Editing a minibinder against a Rua1 C-terminal domain protein

The target is a transcription regulator Rua1 C-terminal domain-containing protein from the Mucorales fungi, and the sequence used here may be a single domain of it. Its binding site spans helices, strands and loops, mixing aromatic and aliphatic side chains with positively charged lysines and arginines.

Target sequence: MDAATRDTSAMPRRQNPRYDTDAYTPRWVRYTGQQKQGYCESCQPMGKWLQLKNSAYWYHKQFFHGISSVSGQPFSSPLEQRLNKESDLLEGLCHQCLQFVPICNTKRKNSVLWYRHAHKCHIYDKPKPKASQQSNQSNTMPQSTH

Starting binder: SPEDDARFERMLRRIARLLERYANASPGEADSVFDQTYQALDEAQDAMQAAGASARFYSRLLDAYDRLYEIQDRRERR

Structure prediction before any mutation:
Amino acid sequence: MDAATRDTSAMPRRQNPRYDTDAYTPRWVRYTGQQKQGYCESCQPMGKWLQLKNSAYWYHKQFFHGISSVSGQPFSSPLEQRLNKESDLLEGLCHQCLQFVPICNTKRKNSVLWYRHAHKCHIYDKPKPKASQQSNQSNTMPQSTH
Amino acid sequence: SPEDDARFERMLRRIARLLERYANASPGEADSVFDQTYQALDEAQDAMQAAGASARFYSRLLDAYDRLYEIQDRRERR
């Protein structure tokens, strides 16, 4: 190895997503190995760097932002919501099991109870790759003919 | 039931201890303690939903989730 100093892993670098609509896996990472971090773009007002090793990033995406690890898209919303007045719990009607389950209480900003229920109860699929049609690859570029 | 309530109390007390361990964990221990705390929260939620726990247990579970994320956020800023 030459005497030249290596560029540091601390500089953010882009990763290819699993698929174009994937909001789950990080598009930006920094550091390597046990120190590797992913950038959560979903955080407001600014994104956050979170460790990838210890599931911190992955649990954050799934259960703080409600992103399915399978589809890379938000968990389905409840069909209906209702307030349980005795408990101050907000409950949501699940489309899959057809029961009202806890979402959060009125003081919370995070629907973590709903997200964990959705993760276990709902069925999510990976996006299908778009079919590549060879006939559309004729010598014609998209012509702005008009 | 009284038996279910006692079980939920034990689960919540274990979670409280895990949260304290996480708050005080060294950088080398933090990942493992976070995972253990997450698993304990997940198990408690499953047990509460299966048994139809009263709202006071869900409220404490929500507080524990909030605390876990608060500690994580504080550690990430250091």

The binder has 78 residues and meets the target with its second and third helices. All structures here are computed, and each binding outcome is a prediction from the modeled interface, with nothing measured. Every mutant is built on the running best and compared with it.

1. The first edit is L61R, on the binder's helix 3, where Leu61 only grazes the target's Leu113. Predicted binding is sharply reduced, and the starting design remains the running best. The mutant cannot be placed on the target with confidence. So faint a contact hardly explains the loss, but the leucine may support the binder's own helix packing, where a charge would be costly.

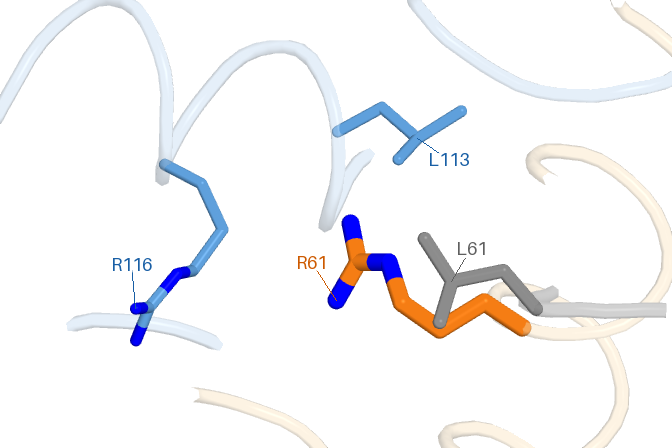
L61R beside target Leu113 and Arg116, with the old side chain in gray, the new one in orange and the target's residues in blue. Throughout, dashed lines are the polar contacts of just the one model drawn; the text follows the consensus of the predictions, so the two can differ.

2. This mutant combines D46E, Y58F and S59E. The binder's Asp46 forms a salt bridge with target Lys120, Tyr58 rests on target Leu89 and Pro102, and Ser59 brushes target Asn105 and Arg108. Computed binding goes down, so all three are dropped. There is no reliable bound model to inspect, and the cost could lie in the longer acid, the missing hydroxyl or the added charge.

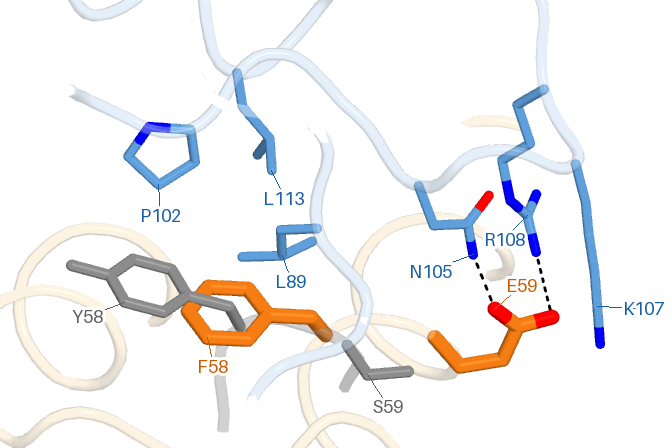
Y58F and S59E, with target Leu89, Pro102, Asn105 and Arg108.

3. Y38L replaces a helix 2 tyrosine that lies against the target's Tyr59, Phe63 and Arg116. The predicted effect is negative, and the tyrosine stays. The mutant's placement is uncertain, but one plausible reading is that leucine, short and branched, fits this aromatic patch poorly despite being hydrophobic.

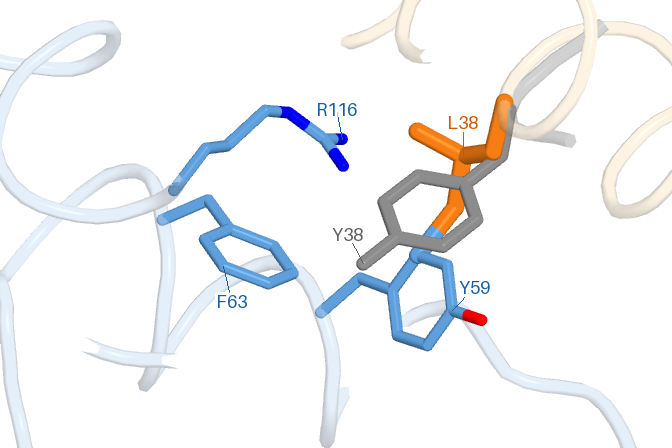
Y38L, with target Tyr59, Phe63 and Arg116.

4. D63R reverses a charge on helix 3, where the binder's Asp63 makes a salt bridge with target Arg108. Predicted affinity is higher, making this the running best. Arg63 finds no steady partner, while elsewhere binder Asp35 gains a hydrogen bond to target Ser55 and binder Leu61 settles against target Leu113. Local chemistry does not explain the gain, though a small adjustment across the interface might.

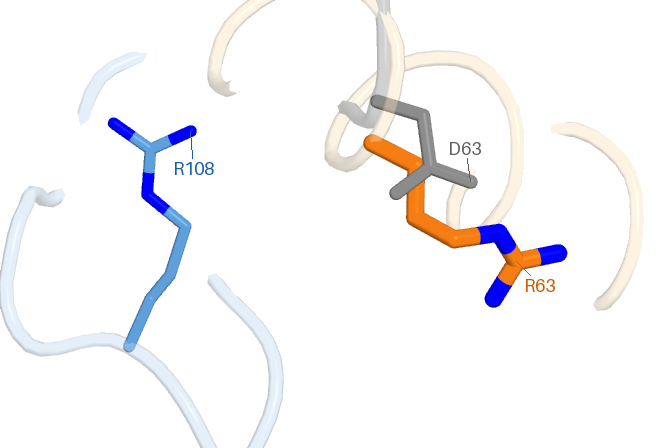
D63R, with target Arg108.

5. In Y38M, methionine replaces the binder's Tyr38, which in the running best touches target Tyr59 and Phe63. Computed binding goes up, and the edit is carried forward. Met38 keeps contact with both rings, and binder Tyr65 gains a hydrogen bond to target Arg116. A flexible, unbranched chain may reach farther than leucine while adapting to the patch more easily than a rigid tyrosine.

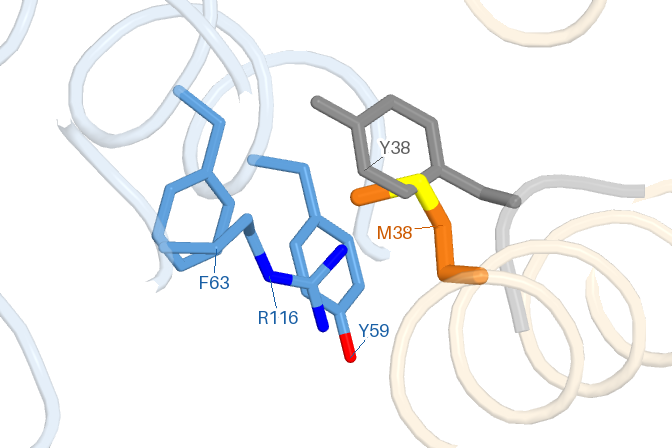
Y38M, with target Tyr59, Phe63 and Arg116.

6. R63D and Y69W come together on helix 3. The binder's Arg63 now lies against the like-charged target Arg108, and Tyr69 leans on target Phe64. Predicted binding is improved, and both edits are kept. Asp63 restores the salt bridge with Arg108, while Trp69 spans target Phe63 and Phe64. Broader aromatic contact is an appealing explanation, since the reverse edit at position 63 was favored earlier, but no mutant tests the tryptophan alone.

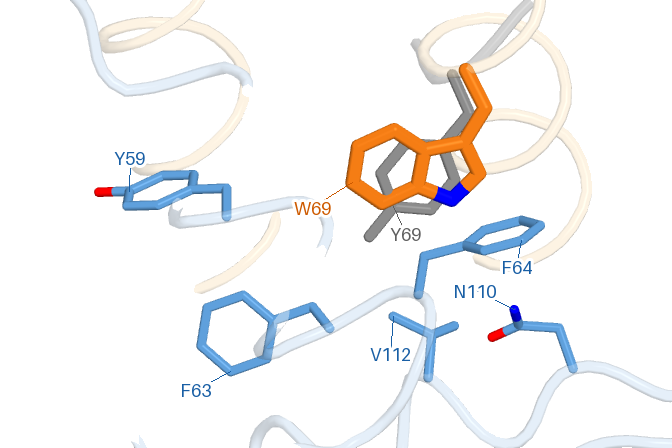
Y69W, with target Phe63, Phe64, Asn110 and Val112.

7. L62F enlarges a helix 3 residue nestled among the target's Cys104, Asn105 and Leu113. Predicted binding is essentially unchanged, so the running best keeps its leucine. Phe62 also reaches target Leu89, Asn110 and Val112, and hydrogen bonds appear elsewhere, including one from binder Asp66 to Asn110. The site seems to have room for a ring, but accommodating it may cancel the value of the added contact.

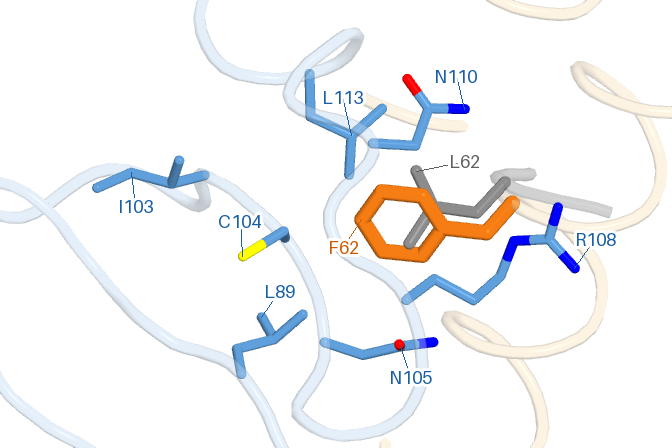
L62F, with target Leu89, Cys104, Asn105, Asn110 and Leu113.

8. The next mutant pairs Q45M with E76W. On helix 2, Gln45 touches target Leu113 and hydrogen-bonds to its backbone; at the end of helix 3, Glu76 lies on target Leu50. Predicted affinity is lower, and neither edit is retained. The binder shifts, putting Met45 against target Val112 and Arg116, and Trp76 against target Gln37 and Gln51. Binder Asp42 loses its salt bridge to target Lys120. Methionine's inability to replace the glutamine's hydrogen bond may matter, as may the bulk of the tryptophan.

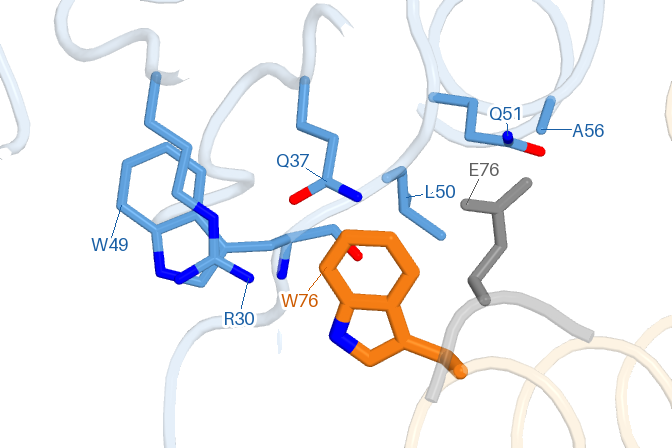
E76W, with target Gln37, Leu50 and Gln51.

9. Q45K changes that same binder glutamine on its own, removing the amide that bonds to the backbone of target Leu113. The predicted effect is strongly negative, and Gln45 stays. The binder moves, with Lys45 landing on target Ser55 and Trp58, and the contacts from binder Asp42 to target Lys120 and from binder Leu62 to target Cys104 disappear. Both mutants lacking Gln45 shift, which suggests that its hydrogen bond helps hold the binder in register. A positive charge may also be unwelcome near target Arg116.

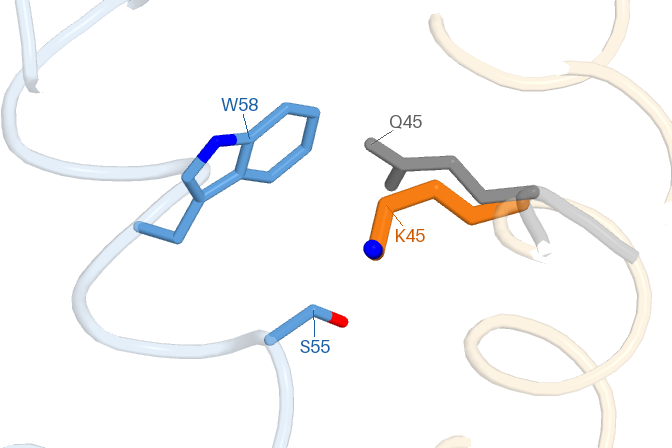
Q45K, with the old binder laid onto the new pose and target Ser55 and Trp58 drawn.

10. S59H puts a ring on helix 3, where the binder's Ser59 now hydrogen-bonds to target Asn105. The predicted effect is positive, and His59 joins the running best. It keeps the bond to Asn105, adds one to the backbone of target Ser87, and lies against target Asp88, Leu89 and Asn105. Histidine probably fills space that serine leaves open while still satisfying the polar groups around it.

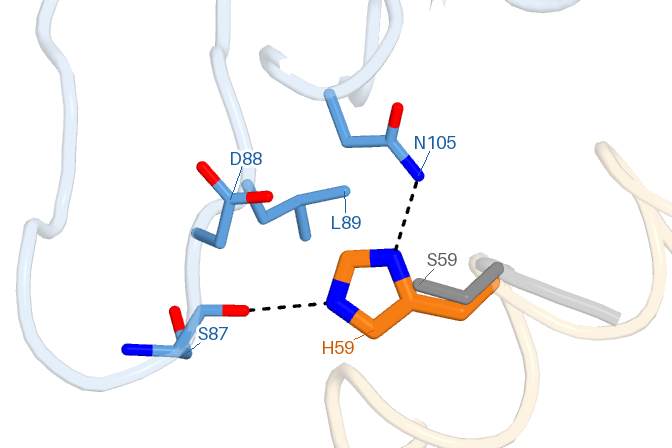
S59H, with target Ser87, Asp88, Leu89 and Asn105.

11. D31G removes a helix 2 side chain that touches and hydrogen-bonds to the target's Asn54. Computed binding holds about level, and the edit is not adopted. Gly31 hardly reaches Asn54, but binder Phe34 gains contact with target Ala56, and binder Asp35 bonds to the backbone of target Ser55. Either the original hydrogen bond is worth little or the neighbors make up for it.

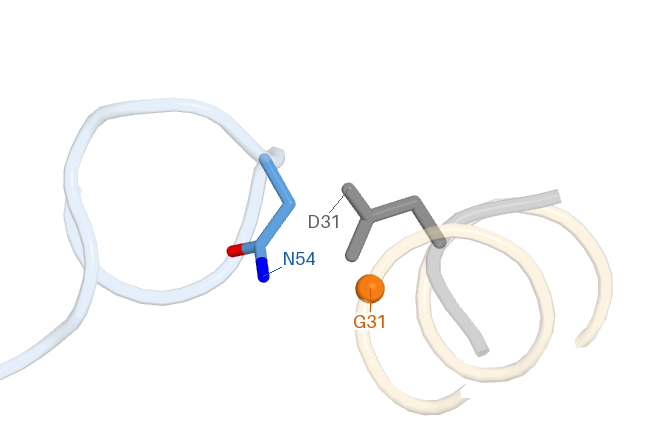
D31G, with target Asn54.

12. D42E and D73P alter an acid on each interface helix. The binder's Asp42 forms salt bridges with target Arg116 and Lys120, and Asp73 pairs with target Lys48. Predicted binding is reduced, leaving the running best as it is. Glu42 holds only Arg116, while Pro73 makes just a glancing contact with Lys48. The lost charge pairs could be responsible, and proline may also disturb helix 3, but the two edits cannot be judged separately.

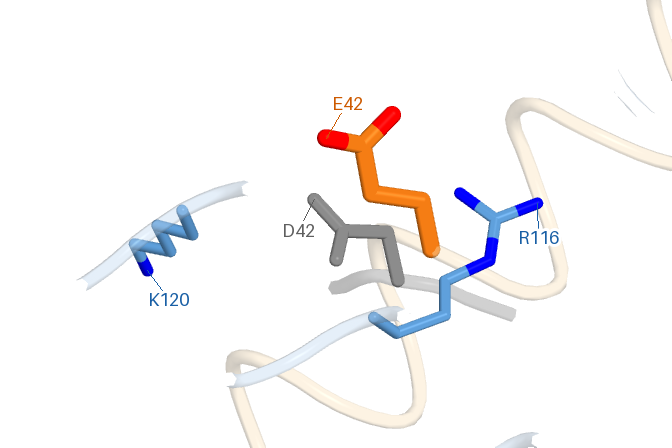
D42E, with target Arg116 and Lys120.

13. F34I and Q49N shrink two side chains on helix 2. Phe34 sits against the target's Ser55 and Tyr59, and Gln49 against its Pro102. Predicted affinity is about the same, and both edits are set aside. Ile34 still meets Tyr59, while Asn49 nearly loses Pro102. Binder Asp35 gains a hydrogen bond to target Tyr59 as binder Asp31 loses its bond to target Asn54, so small gains and losses may balance.

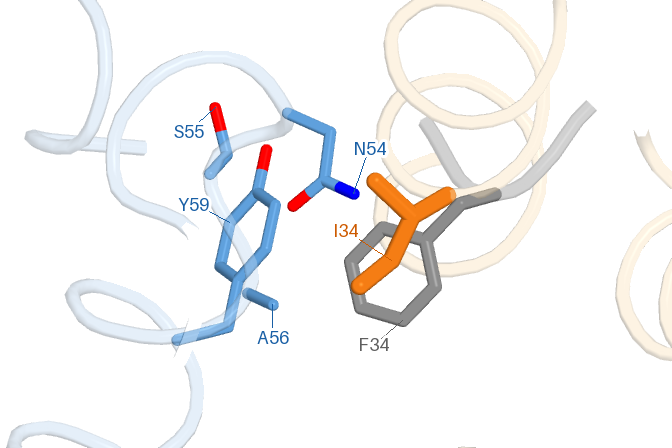
F34I, with target Asn54, Ser55, Ala56 and Tyr59.

14. D35H, D42L and D66Q replace three binder aspartates. Asp35 hydrogen-bonds to target Ser55, Asp42 pairs with target Arg116 and Lys120, and Asp66 pairs with target Arg108. Computed binding goes up, and all three enter the running best. His35 touches and hydrogen-bonds to target Tyr59, Leu42 lies against Tyr59, Phe63 and Arg116, and Gln66 stays on Arg108 without the salt bridge. Binder Gln39 also gains a bond to Tyr59. Covering the aromatic patch may be worth more than salt bridges that compete with water, though the credit belongs to the set.

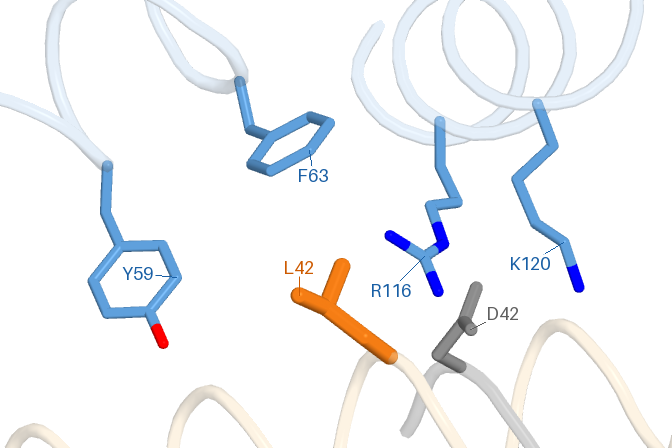
D42L, with target Tyr59, Phe63, Arg116 and Lys120.

15. D31I places a hydrophobic side chain where the binder's Asp31 now touches target Gln51 and Asn54. The predicted effect is roughly neutral, so the aspartate remains. Ile31 contacts only Asn54. With both glycine and isoleucine performing much like aspartate, this position at the edge of the interface appears to ask little of its side chain.

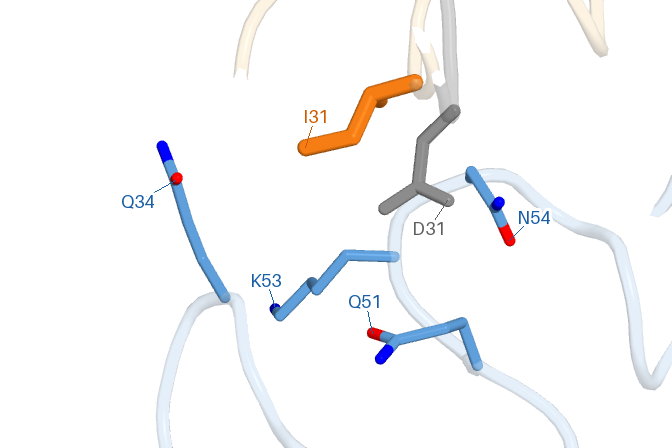
D31I, with target Gln51, Lys53 and Asn54.

16. L62A trims the helix 3 leucine, now in contact with the target's Cys104, Asn105, Arg108 and Leu113. Predicted affinity is far lower, and Leu62 is retained. Ala62 only skims target Asn105, Asn110 and Leu113, and farther away binder His35 loses its hydrogen bond to target Tyr59. Since phenylalanine is tolerated here and alanine is not, the position probably needs enough hydrophobic bulk to fill the space.

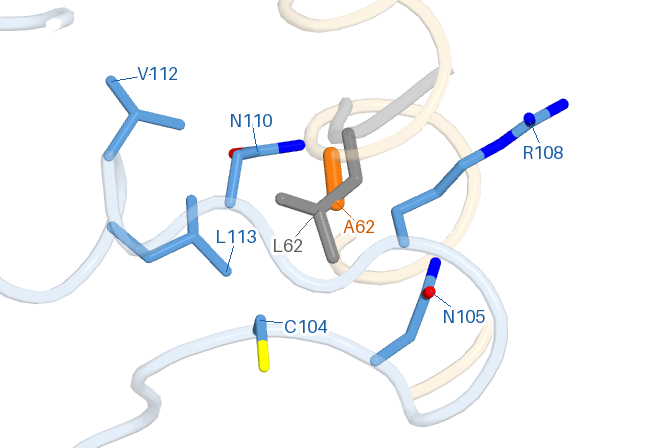
L62A, with target Cys104, Asn105, Arg108, Asn110 and Leu113.

17. D46Y replaces a helix 2 aspartate that makes salt bridges with the target's Arg116 and Lys120. Predicted binding is about unchanged, and the edit is left out. Tyr46 rests on target His117 and Lys120 and hydrogen-bonds to His117, while binder Leu42 loses contact with target Phe63. Ring contact and a hydrogen bond seem to be a fair trade for charge pairing here.

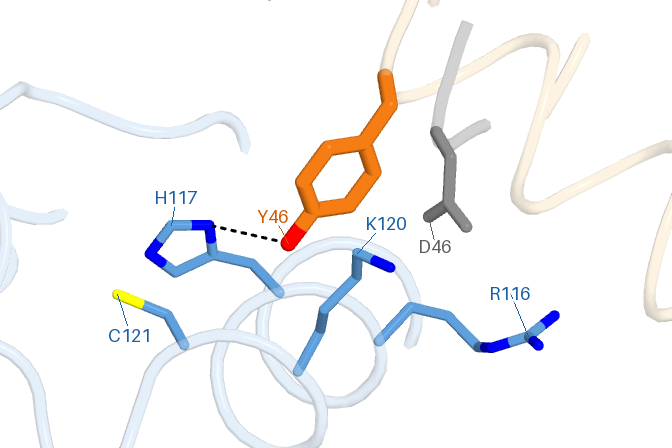
D46Y, with target Arg116, His117 and Lys120.

The best design overall is mutant 14, whose predicted binding is greatly improved over the start and whose interface is modeled with confidence. It carries D35H, Y38M, D42L, S59H, D66Q and Y69W, with position 63 back at its original aspartate.

Final binder: SPEDDARFERMLRRIARLLERYANASPGEADSVFHQTMQALLEAQDAMQAAGASARFYHRLLDAYQRLWEIQDRRERR

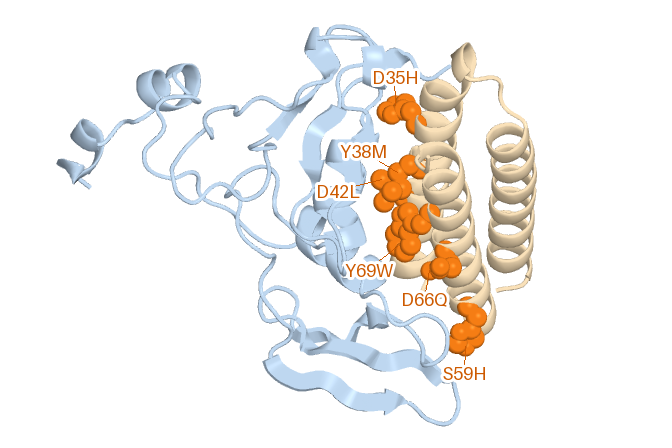
The whole final complex, with the target in pale blue, the binder in pale orange and the side chains that differ from the start as orange spheres.

On the binder's helix 2, the predictions favor covering the target's Tyr59 and Phe63. Methionine suits position 38, and His35 and Leu42 are favored as part of a set with Gln66 on helix 3. Glutamine at 45 appears to locate the binder by bonding to the backbone of target Leu113. Position 31 is permissive, and position 46 accepts aspartate or tyrosine.

On helix 3, the predictions favor histidine at 59 for its hydrogen bonds and packing, leucine at 61, and a large hydrophobic residue at 62. Tryptophan at 69, beside target Phe64, is favored together with aspartate at 63. Binder acids at 46, 63 and 73 pair with the target's basic residues in the final model, yet not every salt bridge needs preserving. The clearest things to avoid, by these predictions, are lysine at 45, arginine at 61 and a side chain as small as alanine at 62, followed by leucine at 38.